A tryptophan on a helix, beside strands rich in charged side chains, marks the site on (S)-ureidoglycine aminohydrolase cupin domain-containing protein, from Actinomycetes, against which a nanobody is modelled here. All structures and binding outcomes come from prediction, and none has been measured.

Target sequence: MSELAAGQGVDASDVALQHTAVEDWQRVTGDPTTASAPLGSLGELEIGLWEMSGGTMRDVEADEFFVVLTGAGVIDFDDPGLPPLQIGPGSVVRLADGMHTTWTITDGPLRKLYLT

Starting nanobody: QVQLQESGGGLVQPGGSLTLSCAASGYTSGIAETGWFRQAPGKENEGVAAITRDGEDITYADSVKGRFTISRDNAKDTVYLRMNSLKPEDTAIYYCASLVRSRRPYSFEYYWGQGTQVTVSS

A model of the two together, with the target as the first chain:
């Protein structure tokens, strides 16, 4: 999918994404896969899609907002001051650069639109 | 930006021990995994060991299992490779490398140190 030009649109849930297995360091349980693709930029922000299949993976986060489009799961944070965060369609979440997380997708795949 | 500095290399006799250090500075919170790689003369770069930032996932090359131990001290942003029972075939330049979160691309990138020489010889 090429970057969206002004006046173009797409149904974000219908964009085909190519999944690959998570890296060894990311795998916790199951065999989750991820995919991502940029959709475009607005100023300094990149807007794009990310998707994870069922399972549990570690991640290191970019500075971003995201909204969940489909799927459901939980984000656990290495920071003990942050309780686990339950997410599903319509959830809007703020992540800071360098946060260490564990994602468990229970109703997969989970697709998010990110701004970073 | 992440900078990595290796230290602790040197000359050691077969059967001896040596500990390498890899000190990270800069954007260290973005580090997902740090590993040691080595390159012997005329050979390709070889992964030796890797550890996640939380210390929960550790991998070793088969050639070093049981002899080398990777560990980390997050208070110092430093990763260690303790090398025991060294053999002449362990002679190489050892590089540390960290896999670090990037925003563009929305992915991860490697950052490399400059390397430290380990020589195992009588």
């Amino acid at each position: 999918m090429s970057e969206l030009a002004a006046g173009q649109g797409v149904d974000a849930s219908d964009v085909a994404l190519q999944h690959t297995a998570v890296e060894d360091w990311q795998r916790v349980t199951g065999d989750p896969t991820t995919a991502s693709a940029p959709l475009g930029s607005l100023g300094e922000l990149e807007i794009g899609l990310w998707e994870m299949s069922g399972g549990t993976m570690r991640d290191v986060e970019a500075d971003e907002f995201f909204v969940v489009l489909t799927g459901a799961g939980v984000i656990d944070f290495d920071d003990p001051g942050l309780p686990p965060l339950q997410i599903g369609p319509g959830s809007v979440v703020r992540l800071a650069d360098g946060m260490h997380t564990t994602w468990t997708i229970t109703d997969g795949p989970l697709r998010k639109l990110y701004l970073t | 930006q992440v900078q990595l500095q290796e230290s602790g290399g040197g000359l050691v006799q077969p059967g001896g021990s040596l500990t390498l250090s890899c000190a990270a500075s800069g954007y260290t919170s973005g580090i997902a995994e740090t590993g040691w790689f080595r390159q012997a003369p005329g050979k390709e770069n070889e992964g030796v060991a890797a550890i996640t930032r939380d210390g929960e996932d550790i991998t070793y090359a088969d050639s070093v299992k049981g002899r080398f131990t990777i560990s980390r001290d997050n208070a110092k942003d430093t990763v260690y490779l303790r090398m025991n029972s060294l053999k002449p075939e362990d002679t190489a330049i050892y590089y540390c490398a960290s896999l670090v979160r990037s925003r563009r691309p929305y992915s991860f990138e490697y950052y490399w140190g400059q390397g430290t020489q380990v020589t195992v010889s009588s």

Numbering runs sequentially along each chain and follows no antibody scheme. At the start, binder A32, T52, L99 and F108 surround that tryptophan, target W25. CDR1 reaches target D97, G98 and H100, CDR2 meets target R58 and H100, and CDR3 extends from target D59 across to Y114 and T116. Each variant makes one change to the current lead, the best design so far.

The first variant, D57->S in CDR2, outperforms the starting design in silico and becomes the current lead. Aspartate and serine alike only graze target D24, W25 and R58. Removing a negative charge near target D24 may help, although no new contact accounts for the gain.

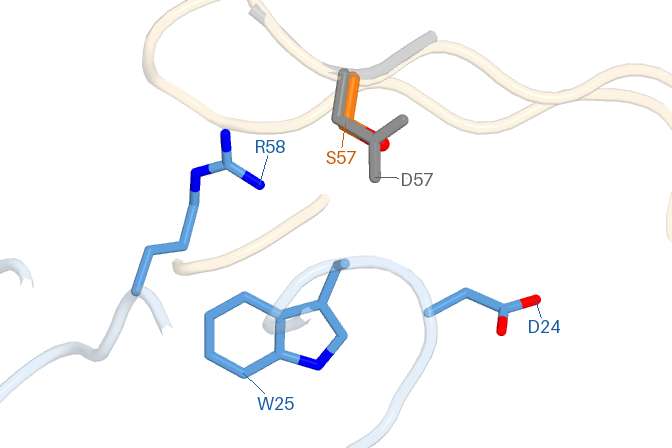
Binder D57->S near target D24, W25 and R58, with the old side chain gray, the new one orange and target residues blue. Only one of the repeated predictions is pictured each time, with dashes for its possible hydrogen bonds; some don't hold up in repeat predictions, and the text doesn't count them.

S29->N, in CDR1, comes out level with the current lead and is not kept. Either residue hydrogen-bonds to target H100 through its own backbone, which probably explains why the side chain matters little. Contacts shift elsewhere, including loss of the salt bridge from binder R101 to target D59, with no clear net effect.

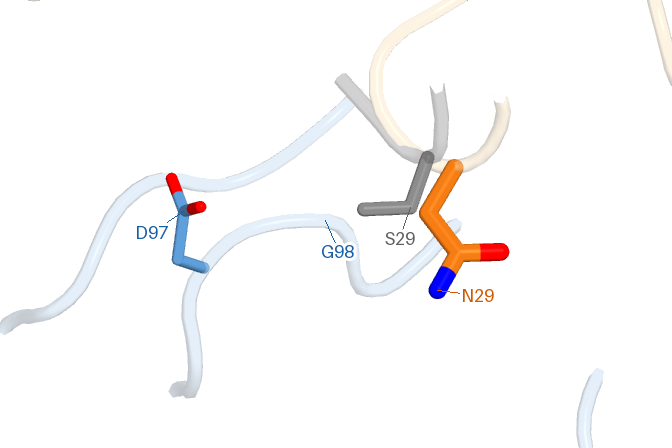
Binder S29->N beside target D97 and G98.

With A32->F, also in CDR1, the design falls far behind in the prediction. The alanine methyl rests against target W25 and V60, whereas the phenylalanine variant cannot be placed reliably on the target. The ring probably needs more room than this spot offers.

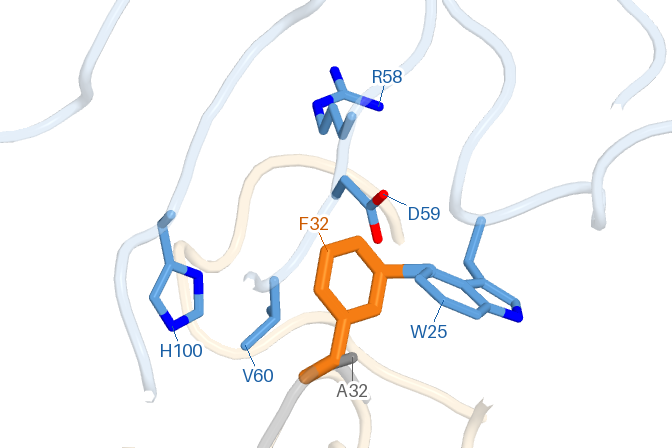
Binder A32->F among target W25, R58, D59, V60 and H100.

A32->L underperforms by a wide margin in silico and yields no dependable binding geometry. Leucine is hydrophobic and more flexible than a ring, yet it too appears to exceed the space beside target W25 and V60.

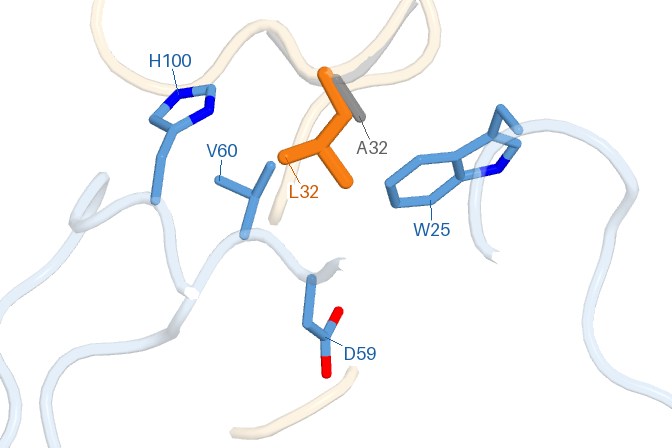
Binder A32->L, laid onto the earlier design's pose, with target W25, D59, V60 and H100.

S29->L leaves the prediction essentially unchanged, so serine stays. The backbone hydrogen bond to target H100 survives, while binder P105 gains contact with target E46 and some polar contacts of CDR3 lapse. Tolerance of both an amide and a hydrocarbon suggests that position 29 works mainly through its backbone.

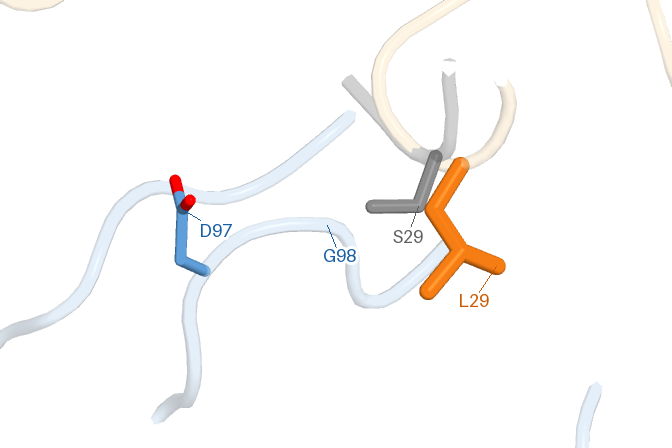
Binder S29->L next to target D97 and G98.

In CDR3, R101->Y comes out far behind in the prediction. In the current lead, the arginine forms a salt bridge with target D59, hydrogen-bonds to the backbone of V60 and lies along V60, E61 and A62. With tyrosine the model finds no convincing complex, suggesting that this acidic stretch suits a long, flexible, positive side chain.

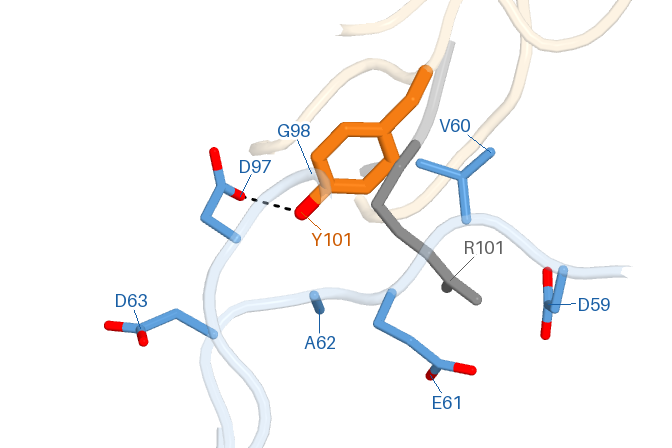
Binder R101->Y with target D59 through D63, D97 and G98.

The A32->P variant underperforms heavily in silico. Alanine's contacts with target W25 and V60 give way to an uncertain placement of the binder. Proline is compact, but it restricts the backbone and lacks an amide hydrogen, so it may distort CDR1.

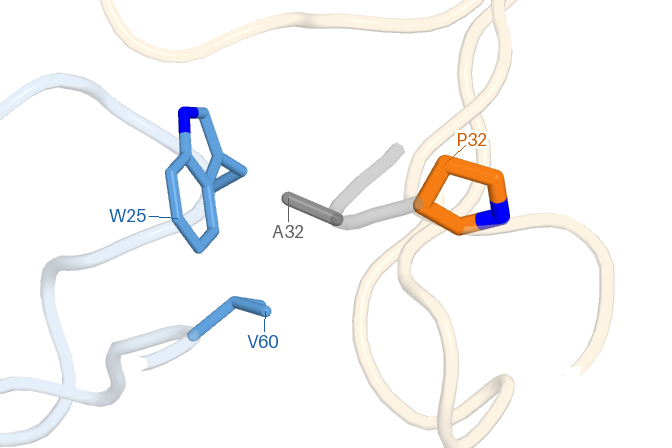
Binder A32->P, superimposed on the earlier design's pose, with target W25 and V60.

R101->F puts the design far behind in the prediction, with no trustworthy arrangement of the two proteins. Phenylalanine offers neither arginine's charge near target D59 nor its side-chain hydrogen bond to the V60 backbone. An aromatic ring, with or without a hydroxyl, seems a poor substitute here.

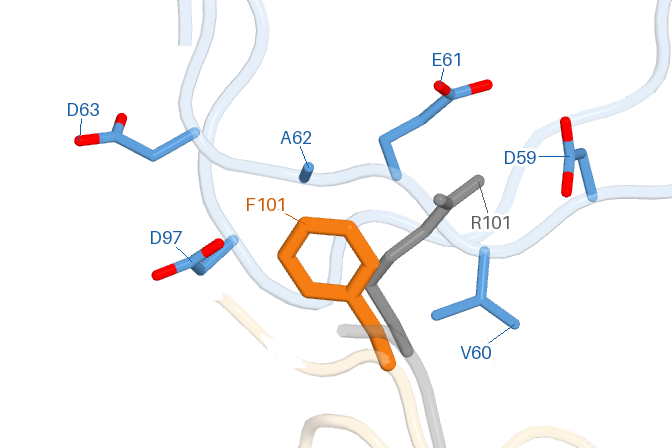
Binder R101->F, laid onto the earlier design's pose, with target D59 through D63 and D97.

R53->Y, in CDR2, comes out ahead in the prediction and joins S57 in the current lead. Both residues lie against target H100, but a tyrosine ring may fit the flat imidazole better. Binder T52 and D54 also settle against target R58, and binder Y27 hydrogen-bonds to target D97 in place of G98, so the benefit may be partly indirect. The design improves despite losing the salt bridge between binder R101 and target D59, which suggests that R101 offers more than that pairing.

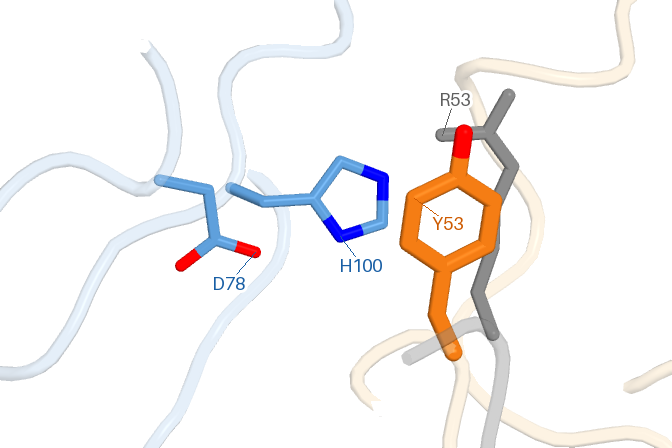
Binder R53->Y beside target D78 and H100.

A32->V underperforms the current lead by a large margin in silico. Valine keeps alanine's contact with target W25 and also reaches V60, but binder T52 loses touch with W25. Even this modest increase in bulk may disturb how the neighbouring residues close around the tryptophan.

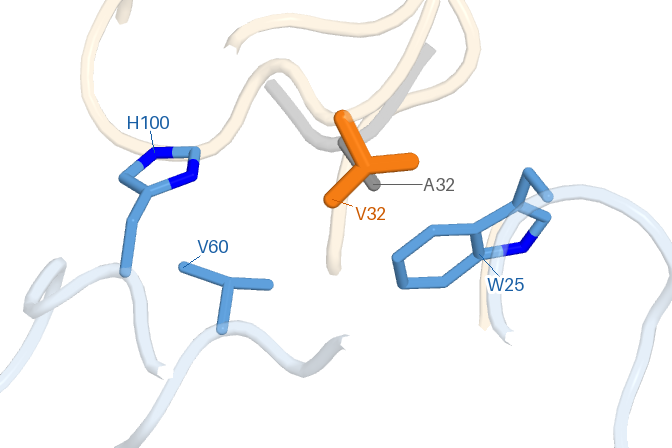
Binder A32->V with target W25, V60 and H100.

For Y27->R in CDR1, the prediction is about even, and tyrosine is retained. Tyrosine leans on target D97 and hydrogen-bonds to it, while arginine forms a salt bridge with it. These ways of engaging the loop aspartate appear roughly interchangeable.

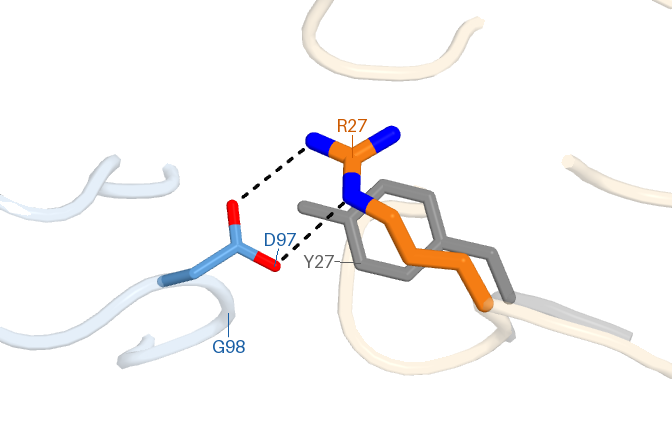
Binder Y27->R near target D97 and G98.

G30->Y, in the same loop, comes out behind in the prediction. Glycine only skims target V60, whereas the new tyrosine covers target D97 and G98 and hydrogen-bonds to D97. Binder Y27 loses its own hold on D97, so the tyrosines seem to compete for a partner. Giving up glycine's backbone freedom may add to the cost.

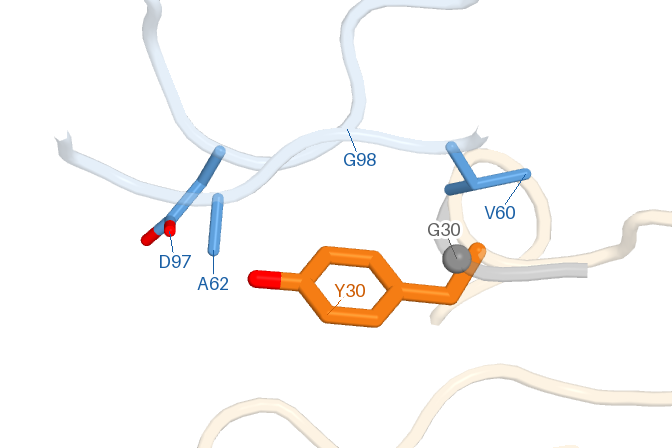
Binder G30->Y among target V60, A62, D97 and G98.

The CDR3 change F108->Y outperforms the current lead in silico and is carried forward with S57 and Y53. Phenylalanine makes nonpolar contact with target W25 and V60. Tyrosine gives up V60 but stays against W25 and adds hydrogen bonds to target Q26 and D59. The likely advantage is a hydroxyl that reaches polar partners while the ring still covers the tryptophan. In CDR1, binder Y27 moves its hydrogen bond from target D97 to the G98 backbone.

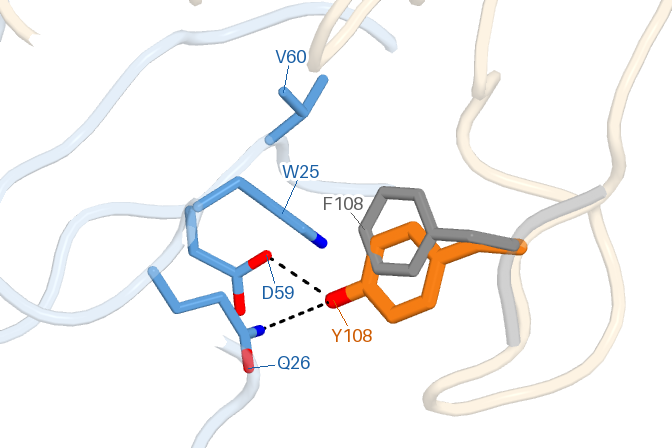
Binder F108->Y with target W25, Q26, D59 and V60.

With T52->W in CDR2, the variant lands far behind in the prediction. Threonine fits against both target W25 and R58, whereas tryptophan keeps only W25, and binder E33 loses its contact with that residue. The large indole probably crowds the area, and new CDR3 contacts with target E44, E46 and A62 do not compensate.

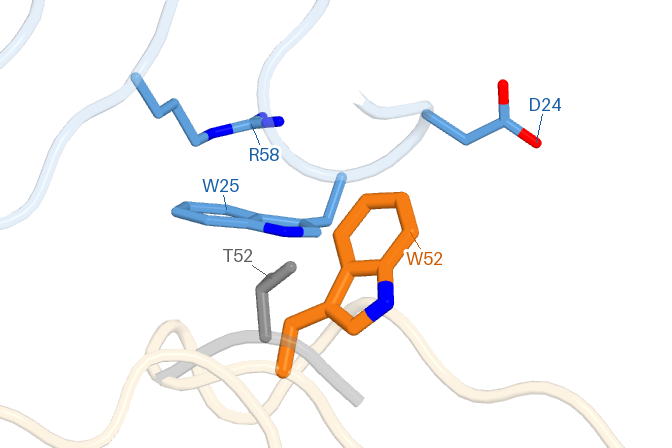
Binder T52->W beside target D24, W25 and R58.

A32->Y underperforms severely in silico. Where alanine sits against target W25, tyrosine leaves the complex without a reliable model. This agrees with the phenylalanine, leucine, proline and valine variants, and points to a tight space that suits a methyl group.

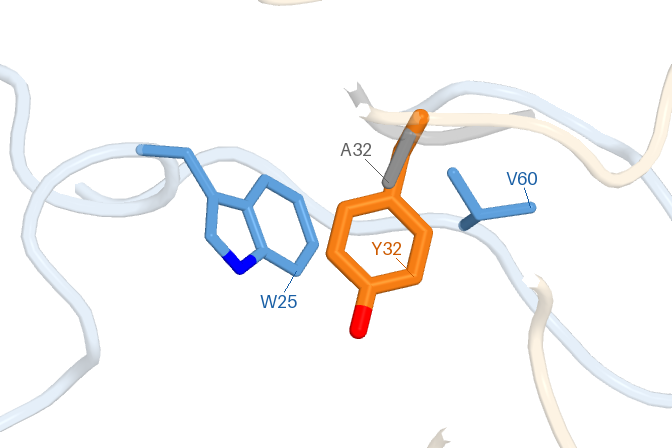
Binder A32->Y next to target W25 and V60.

Y53->R, which restores the starting residue, comes out far behind in the prediction. Arginine lies against target H100 as tyrosine does and even adds a hydrogen bond to it, so the contacts do not explain the drop. The preference for tyrosine nevertheless holds with either F or Y at binder position 108.

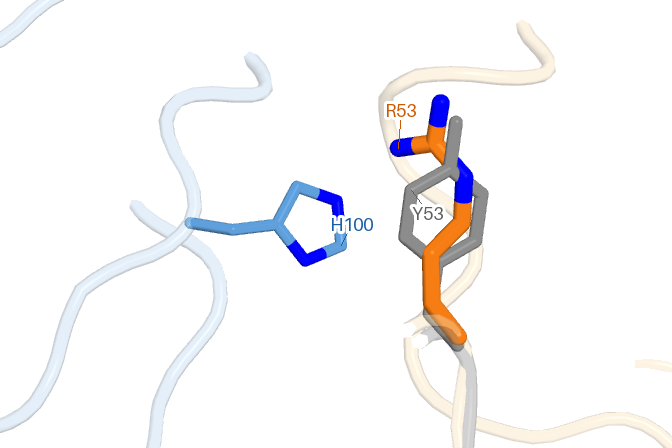
Binder Y53->R beside target H100.

P105->N, in CDR3, underperforms in silico. Proline nestles against target E46, Y114 and T116, while asparagine makes no lasting contact with the target. Neighbouring binder Y106 gains contact with target E64 and T116, and binder R103 forms a salt bridge with target D97, but these apparently cannot replace proline's nonpolar surface or its stiffening of the loop.

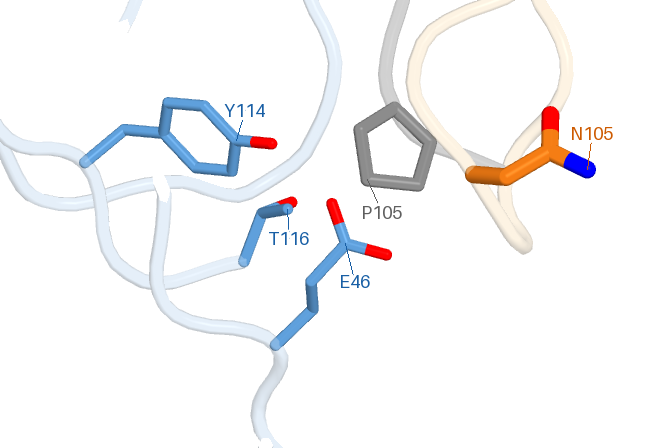
Binder P105->N with target E46, Y114 and T116.

S57->Q runs level with the current lead in the prediction and is not adopted. Serine only brushes target R58, whereas the longer glutamine hydrogen-bonds to it and to the backbone of target D24. At the rim of an interface, such bonds may do little more than replace bonds to water.

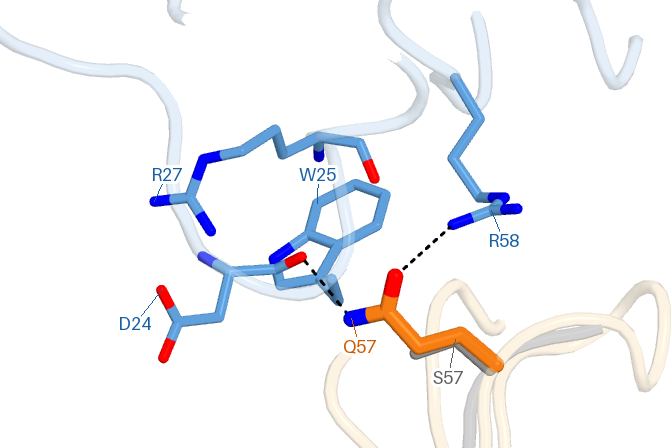
Binder S57->Q near target D24, W25, R27 and R58.

D54->W, in CDR2, falls far behind in the prediction. Aspartate forms a salt bridge with target R58, despite sitting near the like charge of target D78. Tryptophan spreads over target W25, R58, D59 and H100, and binder E56 takes up a salt bridge with R58. However, binder E33 parts from target W25 and binder T52 from target R58, so the added surface seems a poor trade for the original charge pair and fit.

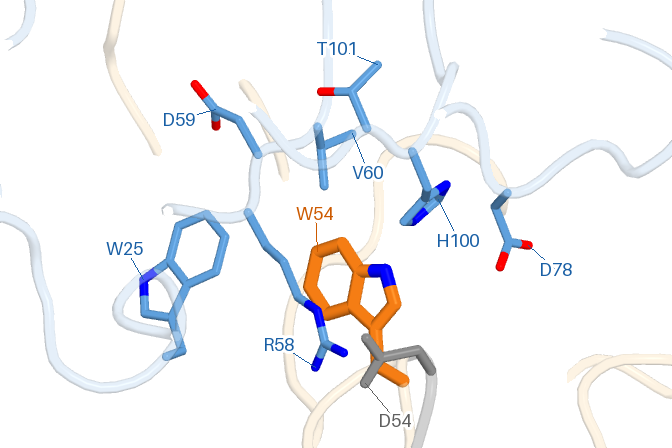
Binder D54->W among target W25, R58, D59, V60, D78 and H100.

The best design overall combines D57->S, R53->Y and F108->Y. It far outperforms the starting nanobody in silico, and its interface is predicted with confidence.

Final nanobody: QVQLQESGGGLVQPGGSLTLSCAASGYTSGIAETGWFRQAPGKENEGVAAITYDGESITYADSVKGRFTISRDNAKDTVYLRMNSLKPEDTAIYYCASLVRSRRPYSYEYYWGQGTQVTVSS

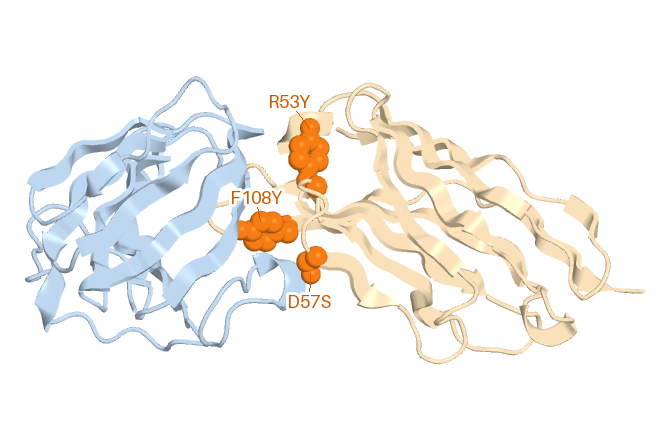
The whole final complex, with the target pale blue, the binder pale orange and the changed side chains S57, Y53 and Y108 as orange spheres.

The predictions favor a binder that encloses target W25 with A32, E33, T52, L99 and Y108. Position 32 does best as alanine, position 52 as compact threonine, and position 108 as a tyrosine that also reaches target Q26 and D59. Around this core, they favor tyrosine at binder position 53 against target H100, aspartate at 54 facing target R58, arginine at 101 along target V60 to A62, and proline at 105 against target E46, Y114 and T116. Binder Y106 touches target S36, W50 and Y114 and hydrogen-bonds to E64 and K112, although, like binder E33 and L99, it is untested by substitution.

At the edges, the predictions prefer a neutral polar residue to aspartate at binder position 57 and tolerate the alternatives tried at 27 and 29. They disfavor anything larger than alanine at 32, bulky rings at 30, 52 and 54, aromatics at 101, arginine at 53 and asparagine at 105. Extra contacts alone are a poor guide to predicted binding on this target, especially when they displace residues already fitted around its W25.